User: The target is NAD kinase (nadK) from Syntrophomonas wolfei subsp. wolfei.

Target sequence: MKIILVNNRFKENTEKKAQEIAGQLSALNVEVIIDNGLDEPYAGTVDFIMVLGGDGTMLRAARRYGQRAIPVLGVNMGTVGFLSNIEINELAEYLPLILREEYSLEARMMLEVAVFQQQSLLTRVFCLNELLLRSNSPRMLSFALEISGQKLEPYRGDGLIVSTTTGSTAYSLSAGGPIADPQLDAFIVTPVASHIINKRPLVVSPEREISLHLLEEREAIIGIDGQIKMDFGAENRVLIKRAPHPLLMVNLKAKPFFTSIDRSLQRQ

Starting antibody Fv, numbered sequentially along each chain: VH: QVQLVESGGGVVQPGRSLRLSCTASGFTFSSENVHWVRQAPGKGLEWVAAITYEGSNTYYAESVKGRFTISRDNSKNILFLQMDSLRLEDTAVYYCAKDRTHWTHIFYGMDVWGQGTLVTFSS VL: DIQMTQSPSSVSASVGDRVTITCRASQGIESWLNWYQQKPGKAPKLLIIAAKFRQSGVPSRFSGSGSGSDFTLTISSLQPEDFATYYCQQDNNRPLTFGGGTKVEHK

The two are predicted to dock like this:
């Protein structure tokens, strides 16, 4: 059995704890690859991914490995978030179940994001929470939104968020979007500080294709999961689709999403 | 450098056929939606037809449906208009034009135009 | 089909004048209206997209406004090179349709 152990080297004790867990797994004849974010993603075949940390570390793991259909377990190391399943002090209790593959999987939709410069593909990335288009200057953006061959009335404001249901509790919520059940597949399209009074958040079928481009020259930014930034201008276009594979999240312990919403959001 | 050049216009008899061509250069033709627009002498512009960048969708003005066929050859960077059952009302300068956006089936304005080719009729 | 009605059909003006051209759609087209300029014997030139967004190289004296079904092109101070015919065109619906044109002539 081969496991990737993902941690965030900038969090105190996560590196040390990752080495301790790797030692425990090695004593059980489990091969461990540590991904602390410094090196390229491990390219070889693995059976399981264990994420040590909060939601931010899970977002990086999802971007790196989410398209490989590998089970991913979130292990909380202090601050309760939306994406962890068990606590670090419970890992020893659940480790036999992990090794016997006695757990369920919950699928979480991801976005596939393609950014073009004129006619050419510039980059393709995947994300778990959201794409943000925002102004990079004091001036508002004017942009076109397409949904599956339909162009909506031009948007004007600070930007737009295209979120998964998992991302509904992230920036989309702060911008006025709804909280969504993360077991649903959908896009949530949330305007940011819109000057157009009829621009409400939209909940859109995951089968739709969404695209954005500027209608006038402005400095803008595309943000991915709040962790990746790219310059975006009048020469660019972005296309957003449901990613080919969902993130497969491991469920070992009951997760009371609805009963924990207020407590989890207050910690953010 | 971005250029569209029409050809194939001329003098024809009513009821006959004519094929117009538009050669594209200076841009990636296969990423662009393209249009035919006509203008009768002394009259305004009339949109005639459009074809999407990969050729999968075609659209026509009601006045030409069933008589005109738009097509494209992306390997040769050529747009075509096959005009059958020509009528006196089809007398016009025919322009080809490209749409301003890329890799979409949606139209956002025609930003590059050819200089046109004239279709007229003899008695 | 959406009919586009331009007015006036022509206007006589002098250099320095403010010129206003109107375009009305037979049904709502949101802001999806373009403006073109055409000089005699030449192909049309795209000036404005989505009612108000000037294309690269278009002077700031050209401005567009409107939404829904009523739209305006304004030339704030007419220049000698602005004597031309102006067309509106909607791309909210297929088929695409042009207005009848407005000829701006030297007085």
């Amino acid at each position: 059995m081969k496991i990737i152990l993902v941690n965030n080297r900038f969090k105190e004790n996560t590196e040390k704890k990752a080495q301790e867990i790797a030692g425990q797994l090695s004593a059980l004849n489990v091969e461990v690859i540590i991904d602390n974010g410094l090196d390229e993603p491990y390219a070889g075949t693995v059976d399981f991914i264990m994420v040590l940390g909060g939601d931010g570390t899970m977002l990086r793991a999802a971007r790196r490995y989410g398209q490989r259909a590998i089970p991913v377990l979130g292990v909380n190391m202090g601050t309760v978030g939306f994406l962890s399943n068990i606590e670090i002090n419970e890992l020893a209790e659940y480790l036999p179940l992990i090794l016997r593959e006695e757990y369920s999987l919950e699928a979480r939709m991801m976005l596939e994001v393609a950014v073009f410069q004129q006619q050419s593909l510039l980059t393709r990335v995947f994300c778990l929470n959201e794409l943000l288009l925002r102004s990079n200057s004091p001036r508002m953006l004017s942009f076109a939104l397409e949904i599956s061959g339909q162009k909506l009335e031009p948007y004007r404001g600070d930007g737009l968020i295209v979120s998964t249901t998992t991302g509904s509790t992230a920036y989309s919520l702060s911008a006025g979007g709804p909280i969504a059940d993360p077991q649903l597949d959908a896009f949530i399209v949330t305007p940011v500080a819109s000057h157009i009074i009829n621009k409400r958040p939209l909940v859109v079928s995951p089968e739709r294709e969404i695209s954005l481009h500027l209608l006038e020259e402005r400095e803008a930014i595309i943000g991915i999961d709040g962790q990746i930034k790219m310059d975006f201008g009048a020469e660019n276009r972005v296309l957003i689709k449901r990613a080919p594979h969902p993130l497969l999240m491991v469920n070992l312990k009951a997760k009371p999403f609805f009963t924990s919403i207020d407590r989890s959001l207050q910690r953010q | 450098q971005v250029q569209l050049v029409e050809s194939g216009g001329g003098v024809v008899q009513p009821g006959r056929s004519l094929r117009l061509s538009c050669t594209a250069s200076g841009f990636t033709f296969s990423s662009e939606n393209v249009h035919w627009v006509r203008q009768a002498p002394g009259k305004g512009l009339e949109w005639v037809a459009a074809i999407t960048y990969e050729g999968s969708n075609t659209y026509y003005a009601e006045s030409v449906k069933g008589r005109f066929t738009i097509s494209r050859d992306n390997s040769k960077n050529i747009l075509f208009l096959q005009m059958d059952s020509l009528r006196l009302e089809d007398t016009a300068v025919y322009y080809c034009a490209k749409d301003r956006t890329h890799w979409t089936h949606i139209f956002y304005g025609m930003d590059v135009w050819g200089q046109g080719t004239l279709v007229t009729f003899s008695s | 089909d959406i009919q586009m009605t331009q007015s006036p059909s022509s206007v006589s003006a002098s250099v320095g004048d403010r010129v206003t051209i109107t375009c009305r759609a037979s049904q709502g087209i949101e802001s999806w209206l373009n403006w073109y300029q055409q000089k005699p014997g030449k192909a049309p030139k795209l000036l404005i997209i989505a009612a108000k967004f000037r294309q690269s190289g278009v002077p700031s004296r050209f401005s567009g406004s409107g939404s829904g079904s009523d739209f305006t092109l304004t030339i704030s101070s007419l220049q000698p090179e602005d004597f031309a015919t102006y067309y509106c065109q909607q791309d909210n619906n297929r088929p695409l349709t042009f207005g009848g044109g407005t000829k701006v002539e030297h007085k």

Every structure and binding outcome here is computed rather than measured.

What happens with H:His102 to Gly in the heavy chain and L:Trp32 to Tyr in the light chain?

Expert: Computed binding goes down sharply, so the start remains the parent sequence. H:His102 rests against target Gln118 and Gln119, and L:Trp32 against target Lys151, Leu152 and Pro154. The mutant cannot be placed reliably, and the effects of its two substitutions cannot be separated.

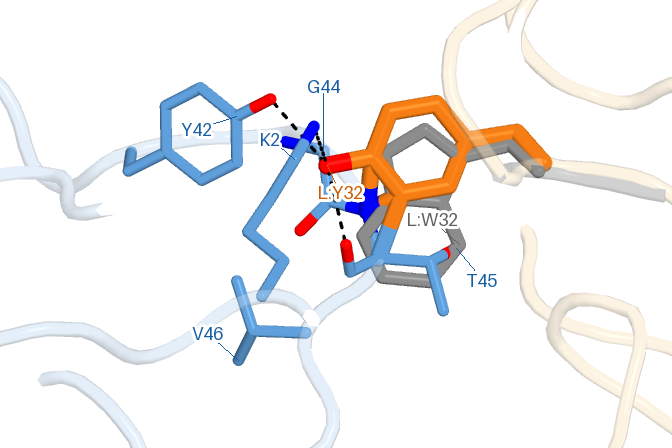
L:Trp32 to Tyr near target Lys2 and Tyr42, with the old binder laid onto the new pose, the old side chain gray, the new one orange and target residues blue. Dashes in these pictures mark polar contacts in a single prediction; a bond that most other predictions lack is treated as absent in the text.

User: What about H:His102 to Tyr with H:Trp103 to Tyr?

Expert: Computed binding goes up, and this becomes the parent sequence. In CDR-H3, H:Tyr102 adds packing on target Phe116 and Arg237 and hydrogen bonds to the Gln118 and Glu235 backbones. H:Tyr103 keeps Phe116 but loses Gln119. The new contacts plausibly outweigh the loss, though neither substitution appears alone.

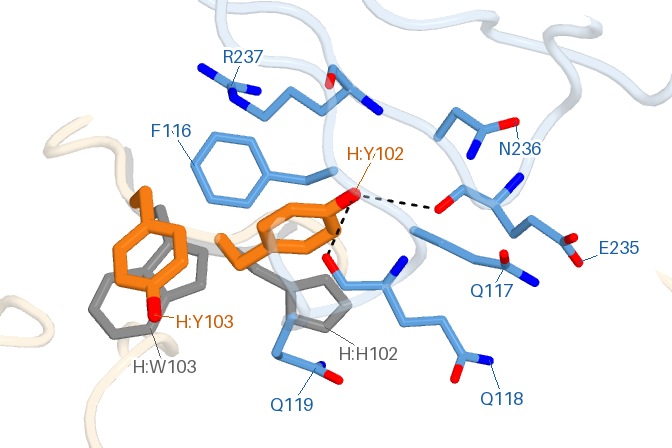
H:His102 to Tyr and H:Trp103 to Tyr beside target Phe116, Gln118, Gln119 and Arg237.

User: And L:Asp91 to Asn?

Expert: Computed binding goes far down. This CDR-L3 aspartate holds target Lys151 through a salt bridge and a backbone hydrogen bond. Asparagine removes the charge, but the mutant has no dependable pose to show whether that is the cause.

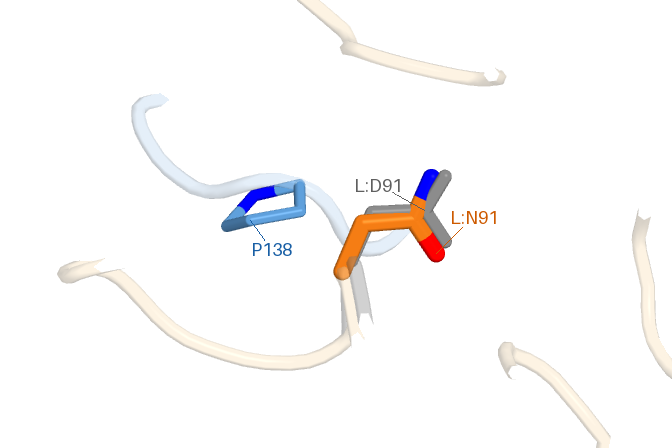
L:Asp91 to Asn near target Pro138, with the old binder overlaid on the new pose.

User: What does L:Ser31 to Glu do?

Expert: It sends computed binding steeply down and leaves the placement uncertain. The CDR-L1 serine hydrogen-bonds to target Glu153 and touches Pro154, so a longer, negative side chain probably meets repulsion from Glu153.

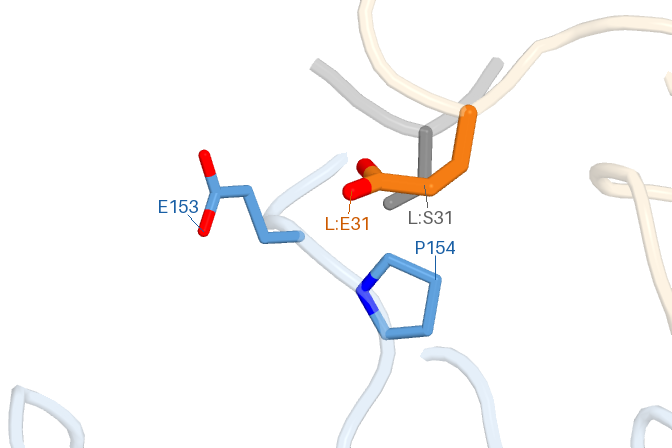
L:Ser31 to Glu beside target Glu153 and Pro154.

User: How does H:Thr101 to Lys fare?

Expert: Computed binding goes down heavily. The CDR-H3 threonine lies against target His213, while the mutant finds no convincing pose. Its positive charge may sit poorly near target Arg237.

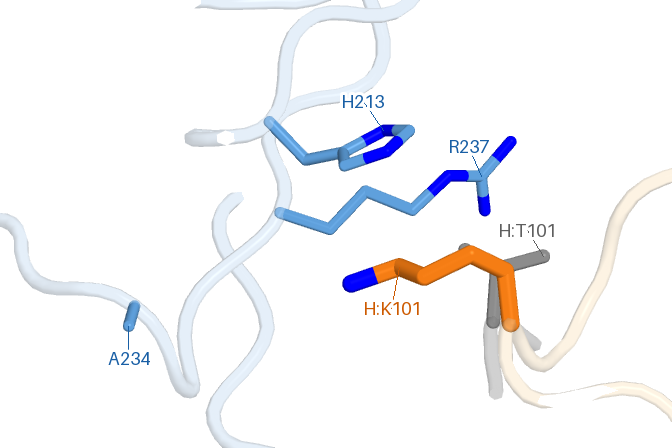
H:Thr101 to Lys with target His213, Ala234 and Arg237.

User: What about H:Ile106 to Trp?

Expert: Computed binding goes down a long way. This CDR-H3 isoleucine fits against target Glu146, Gly149, Gln150 and Lys151. Tryptophan is probably too bulky there, although the mutant's structure is too uncertain to confirm it.

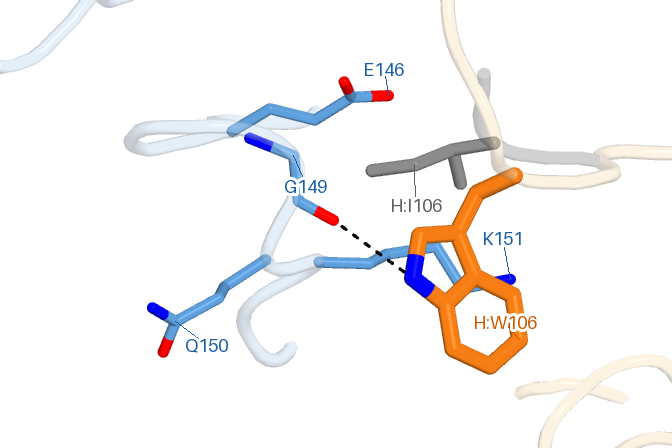
H:Ile106 to Trp with target Glu146, Gly149, Gln150 and Lys151.

User: And H:Thr101 to Met?

Expert: Computed binding holds about level, and the parent sequence stays. Methionine keeps the contact with target His213 and also reaches Arg237, without evident benefit.

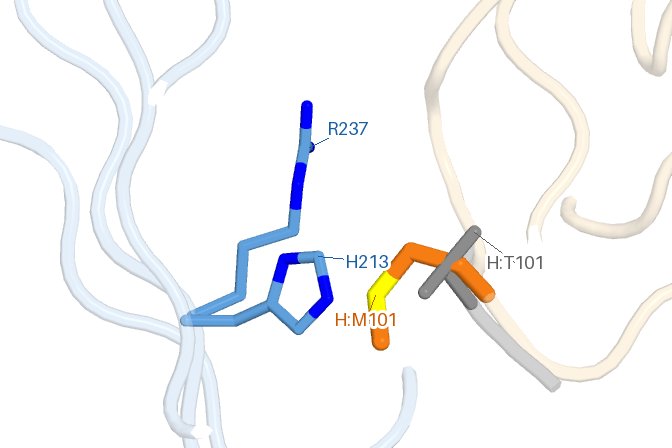
H:Thr101 to Met beside target His213 and Arg237.

User: And H:Thr101 to Ile?

Expert: Computed binding goes up, and the substitution is carried forward. Isoleucine touches target His213 and Arg237 just as methionine does, so contacts alone don't explain the difference. Its branched, less flexible side chain may cost less to fix in place.

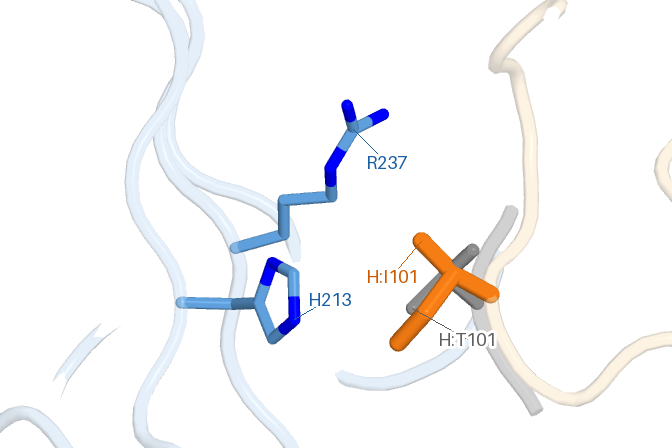
H:Thr101 to Ile beside target His213 and Arg237.

User: What happens with H:Phe107 to His?

Expert: Computed binding goes down sharply, with no trustworthy pose. This CDR-H3 residue bonds to target Lys151 only through its backbone, which histidine could also do. The phenyl ring may instead support the loop's shape.

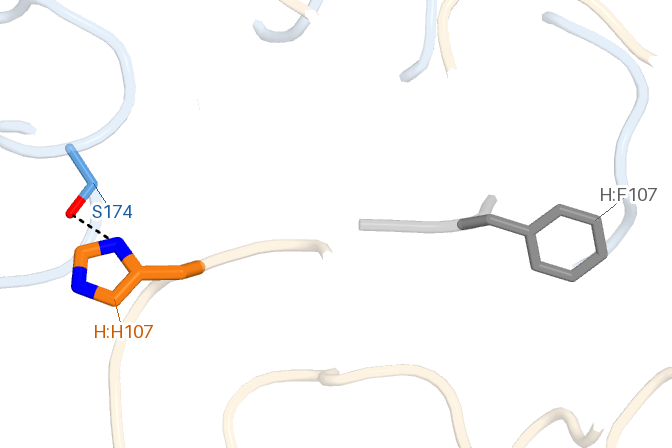
H:Phe107 to His near target Ser174, with the old binder overlaid on the new pose.

User: How about L:Asp91 to Trp?

Expert: Computed binding goes far down, and the mutant has no settled placement. A large ring replaces the short polar group that meets target Lys151, and may crowd the site.

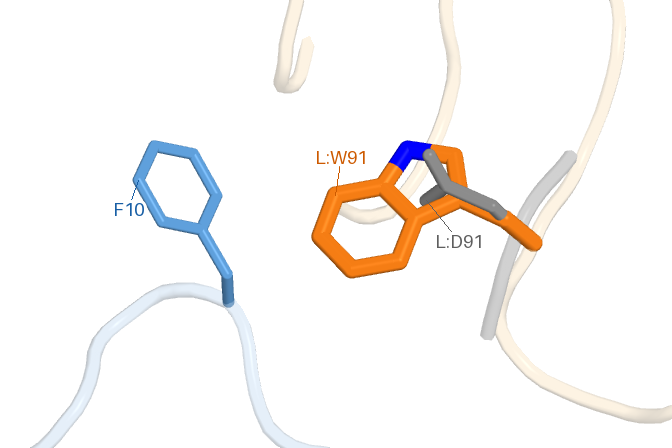
L:Asp91 to Trp near target Phe10, with the old binder overlaid on the new pose.

User: What does H:Thr104 to Asp do?

Expert: It takes computed binding down steeply. The CDR-H3 threonine hydrogen-bonds to target Glu146. Aspartate would put a negative charge against that carboxylate, a likely reason why no reliable complex emerges.

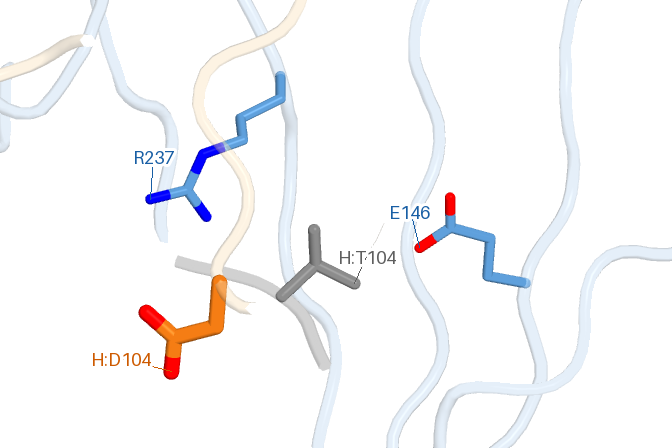
H:Thr104 to Asp with target Glu146 and Arg237.

User: And H:Glu32 to Phe?

Expert: Computed binding goes up, giving a new parent sequence. This CDR-H1 position trades a hydrogen bond to target Gln119 for packing against it. Meanwhile H:Tyr103 bonds to the Gln119 backbone, H:Tyr108 gains packing on target Glu146, and L:Trp32 reaches target Leu215. The benefit may come from a closer overall fit.

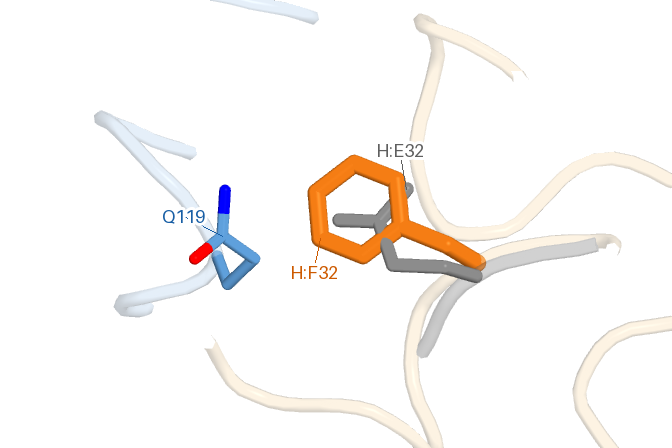
H:Glu32 to Phe beside target Gln119.

User: What about L:Glu30 to Arg?

Expert: Computed binding goes up slightly, and the arginine is kept. The CDR-L1 glutamate bonds to the backbone of target Glu153 but sits near its negative charge. Arginine bonds to the target's Lys151 backbone and lies along Leu152 and Glu153, presumably relieving the repulsion.

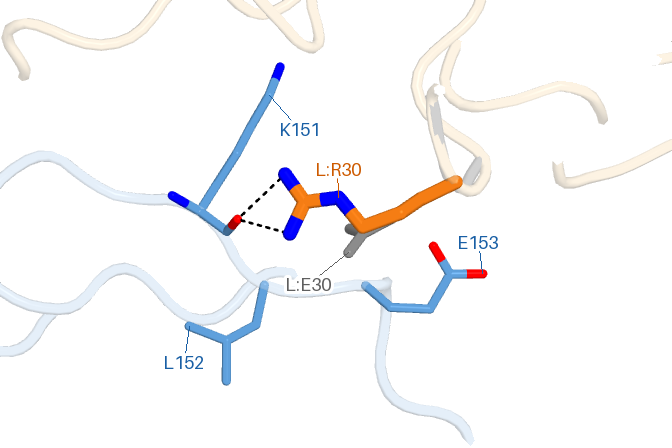
L:Glu30 to Arg with target Lys151, Leu152 and Glu153.

User: What if H:Arg100 to Thr, H:Tyr102 to Leu and H:Ile106 to Ser come together?

Expert: Computed binding goes down slightly, so none is kept. H:Thr100 loses a marginal contact with target His213, H:Leu102 lacks tyrosine's bonds to the target backbone at Gln118, Glu235 and Arg237, and H:Ser106 only grazes its site. Some contacts with target Gln119 also go, though a new bond from the H:His105 backbone to target Glu146 may partly compensate.

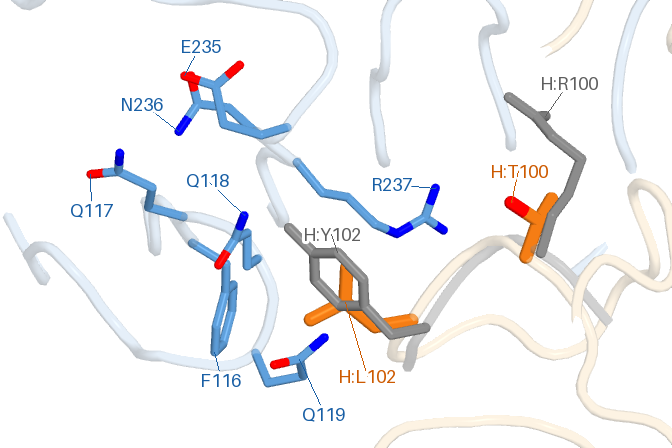
H:Tyr102 to Leu and H:Arg100 to Thr with target Phe116, Gln118, Gln119 and Arg237.

User: And H:Phe32 to Ser, H:Ile101 to Ser and H:Ile106 to Thr?

Expert: Computed binding is essentially unchanged, and the parent sequence stands. H:Ser101 gives up most of the packing on target His213 and Arg237, while H:Thr106 keeps most of its neighbours. New hydrogen bonds from H:Ser32, H:Ser31 and the H:Thr28 backbone to target Gln119 may offset the losses.

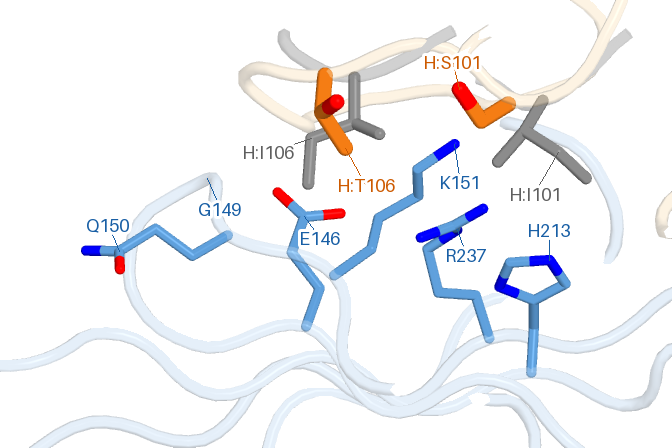
H:Ile106 to Thr and H:Ile101 to Ser with target Glu146, Lys151, His213 and Arg237.

User: How about H:Tyr102 to Leu with L:Phe53 to Val?

Expert: Computed binding stays about the same, and neither is adopted. Leucine loses tyrosine's hydrogen bonds, and the CDR-L2 valine keeps target Leu215 and Glu216 but not Ser142. CDR-H1 shifts its contacts from target Gln119 toward Gln118, forming hydrogen bonds that may make up the difference.

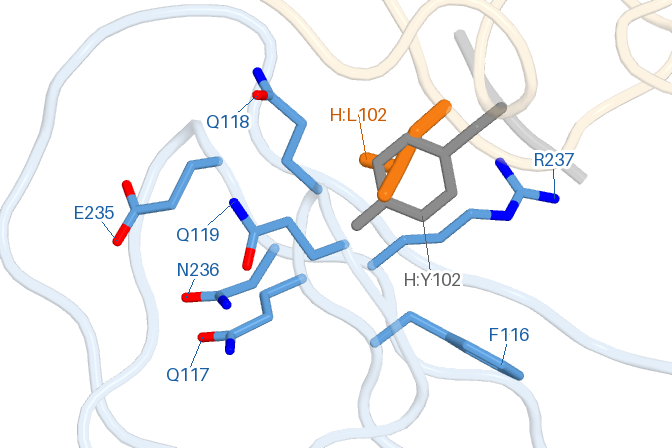
H:Tyr102 to Leu with target Gln117, Gln118 and Arg237.

User: What about H:Thr104 to Ser, H:Ile106 to Ala and L:Ile49 to Tyr?

Expert: Computed binding goes up, and all three enter the parent sequence. In the framework, L:Tyr49 rests on target Leu215 and bonds to its backbone, where isoleucine hardly reaches. H:Ser104 keeps the bond to target Glu146, the H:His105 backbone adds another, and H:Ala106 still touches Glu146, Gly149 and Lys151. How the gain divides among the substitutions is unknown.

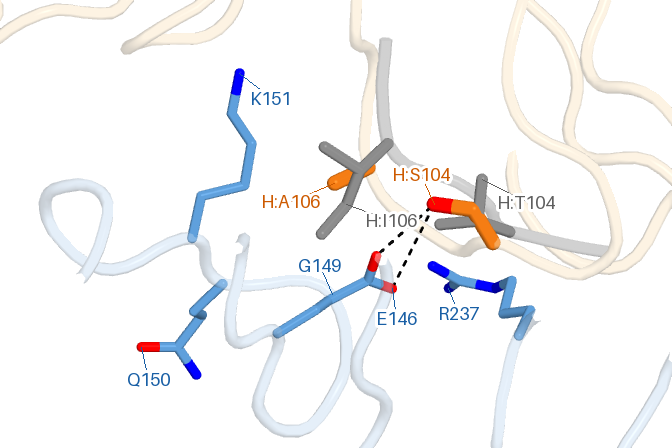
H:Ile106 to Ala and H:Thr104 to Ser with target Glu146, Gly149 and Lys151.

User: And H:Ser104 to Arg with H:His105 to Thr?

Expert: Computed binding goes down greatly. H:Arg104 leaves target Glu146 to bond with His213 and the Leu212 backbone, coming close to the positive Arg237, and H:Tyr102 loses its bonds to Arg237. Repulsion may outweigh the new bond from H:Thr105 to Glu146, though either substitution could contribute.

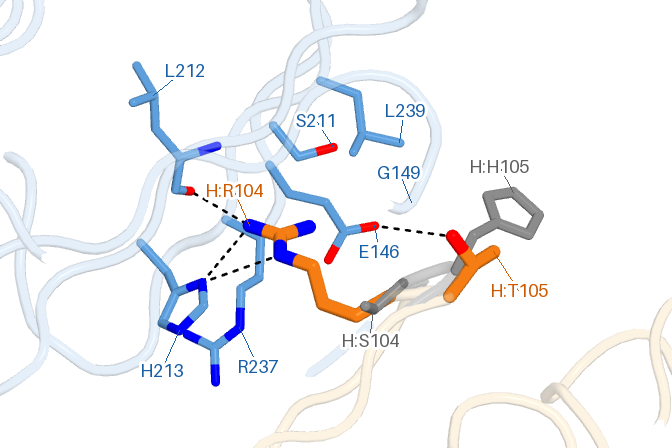
H:Ser104 to Arg and H:His105 to Thr with target Glu146, Leu212, His213 and Arg237.

User: What does L:Asp91 to Ser do?

Expert: Computed binding barely moves, and aspartate stays. Serine keeps the backbone bond to target Lys151 and replaces the salt bridge with a hydrogen bond. The charge therefore seems dispensable in this parent sequence. The contacts don't explain why asparagine fares so poorly in an earlier one.

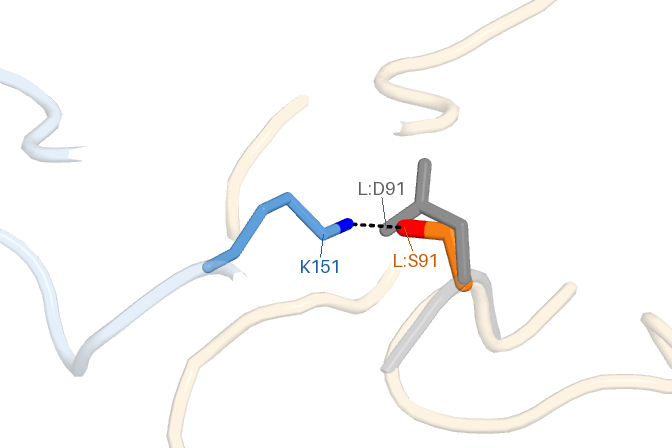
L:Asp91 to Ser beside target Lys151.

User: Which design ranks highest overall?

Expert: It combines H:Glu32 to Phe, H:Thr101 to Ile, H:His102 to Tyr, H:Trp103 to Tyr, H:Thr104 to Ser, H:Ile106 to Ala, L:Glu30 to Arg and L:Ile49 to Tyr. Its computed binding is far above the start's, and its interface is confidently predicted.

Its sequence: VH: QVQLVESGGGVVQPGRSLRLSCTASGFTFSSFNVHWVRQAPGKGLEWVAAITYEGSNTYYAESVKGRFTISRDNSKNILFLQMDSLRLEDTAVYYCAKDRIYYSHAFYGMDVWGQGTLVTFSS VL: DIQMTQSPSSVSASVGDRVTITCRASQGIRSWLNWYQQKPGKAPKLLIYAAKFRQSGVPSRFSGSGSGSDFTLTISSLQPEDFATYYCQQDNNRPLTFGGGTKVEHK

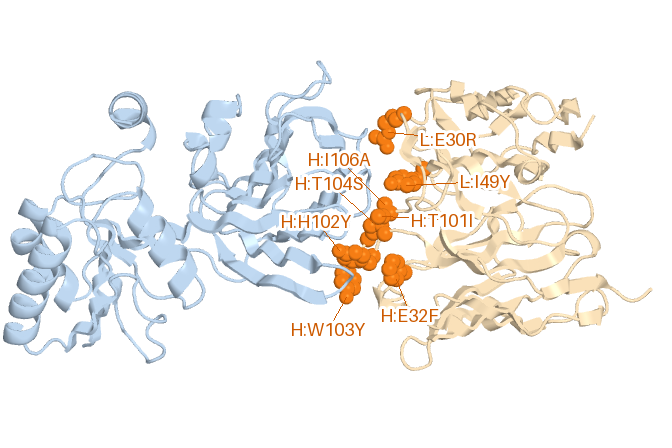
The whole final complex, with the target pale blue, the binder pale orange and side chains that differ from the start as orange spheres.

User: What does this target want from a binder?

Expert: The predictions favor a CDR-H3 that reaches from target Phe116 and Gln119 across Arg237 and His213 to Glu146 and Lys151. They prefer branched, nonpolar isoleucine at H:101, the tyrosine pair at H:102 and H:103, a small hydroxyl side chain at H:104 for Glu146, modest size at H:106 and phenylalanine at H:107. Phenylalanine at H:32 suits target Gln119. Alternatives at H:32, H:101 and H:102 are tolerated in some combinations where other hydrogen bonds appear.

In the light chain, they favor aspartate or serine at L:91 for target Lys151, serine at L:31 and, mildly, arginine at L:30 beside target Glu153. The best design also has L:Trp32 against target Pro154 and L:Tyr49 against target Leu215, though neither is assessed alone.

The predictions argue against acidic side chains at H:104 and L:31, which face target glutamates, and against positive ones near target Arg237, at H:101 and probably H:104. They also disfavor tryptophan at H:106 or L:91, asparagine at L:91 and histidine at H:107.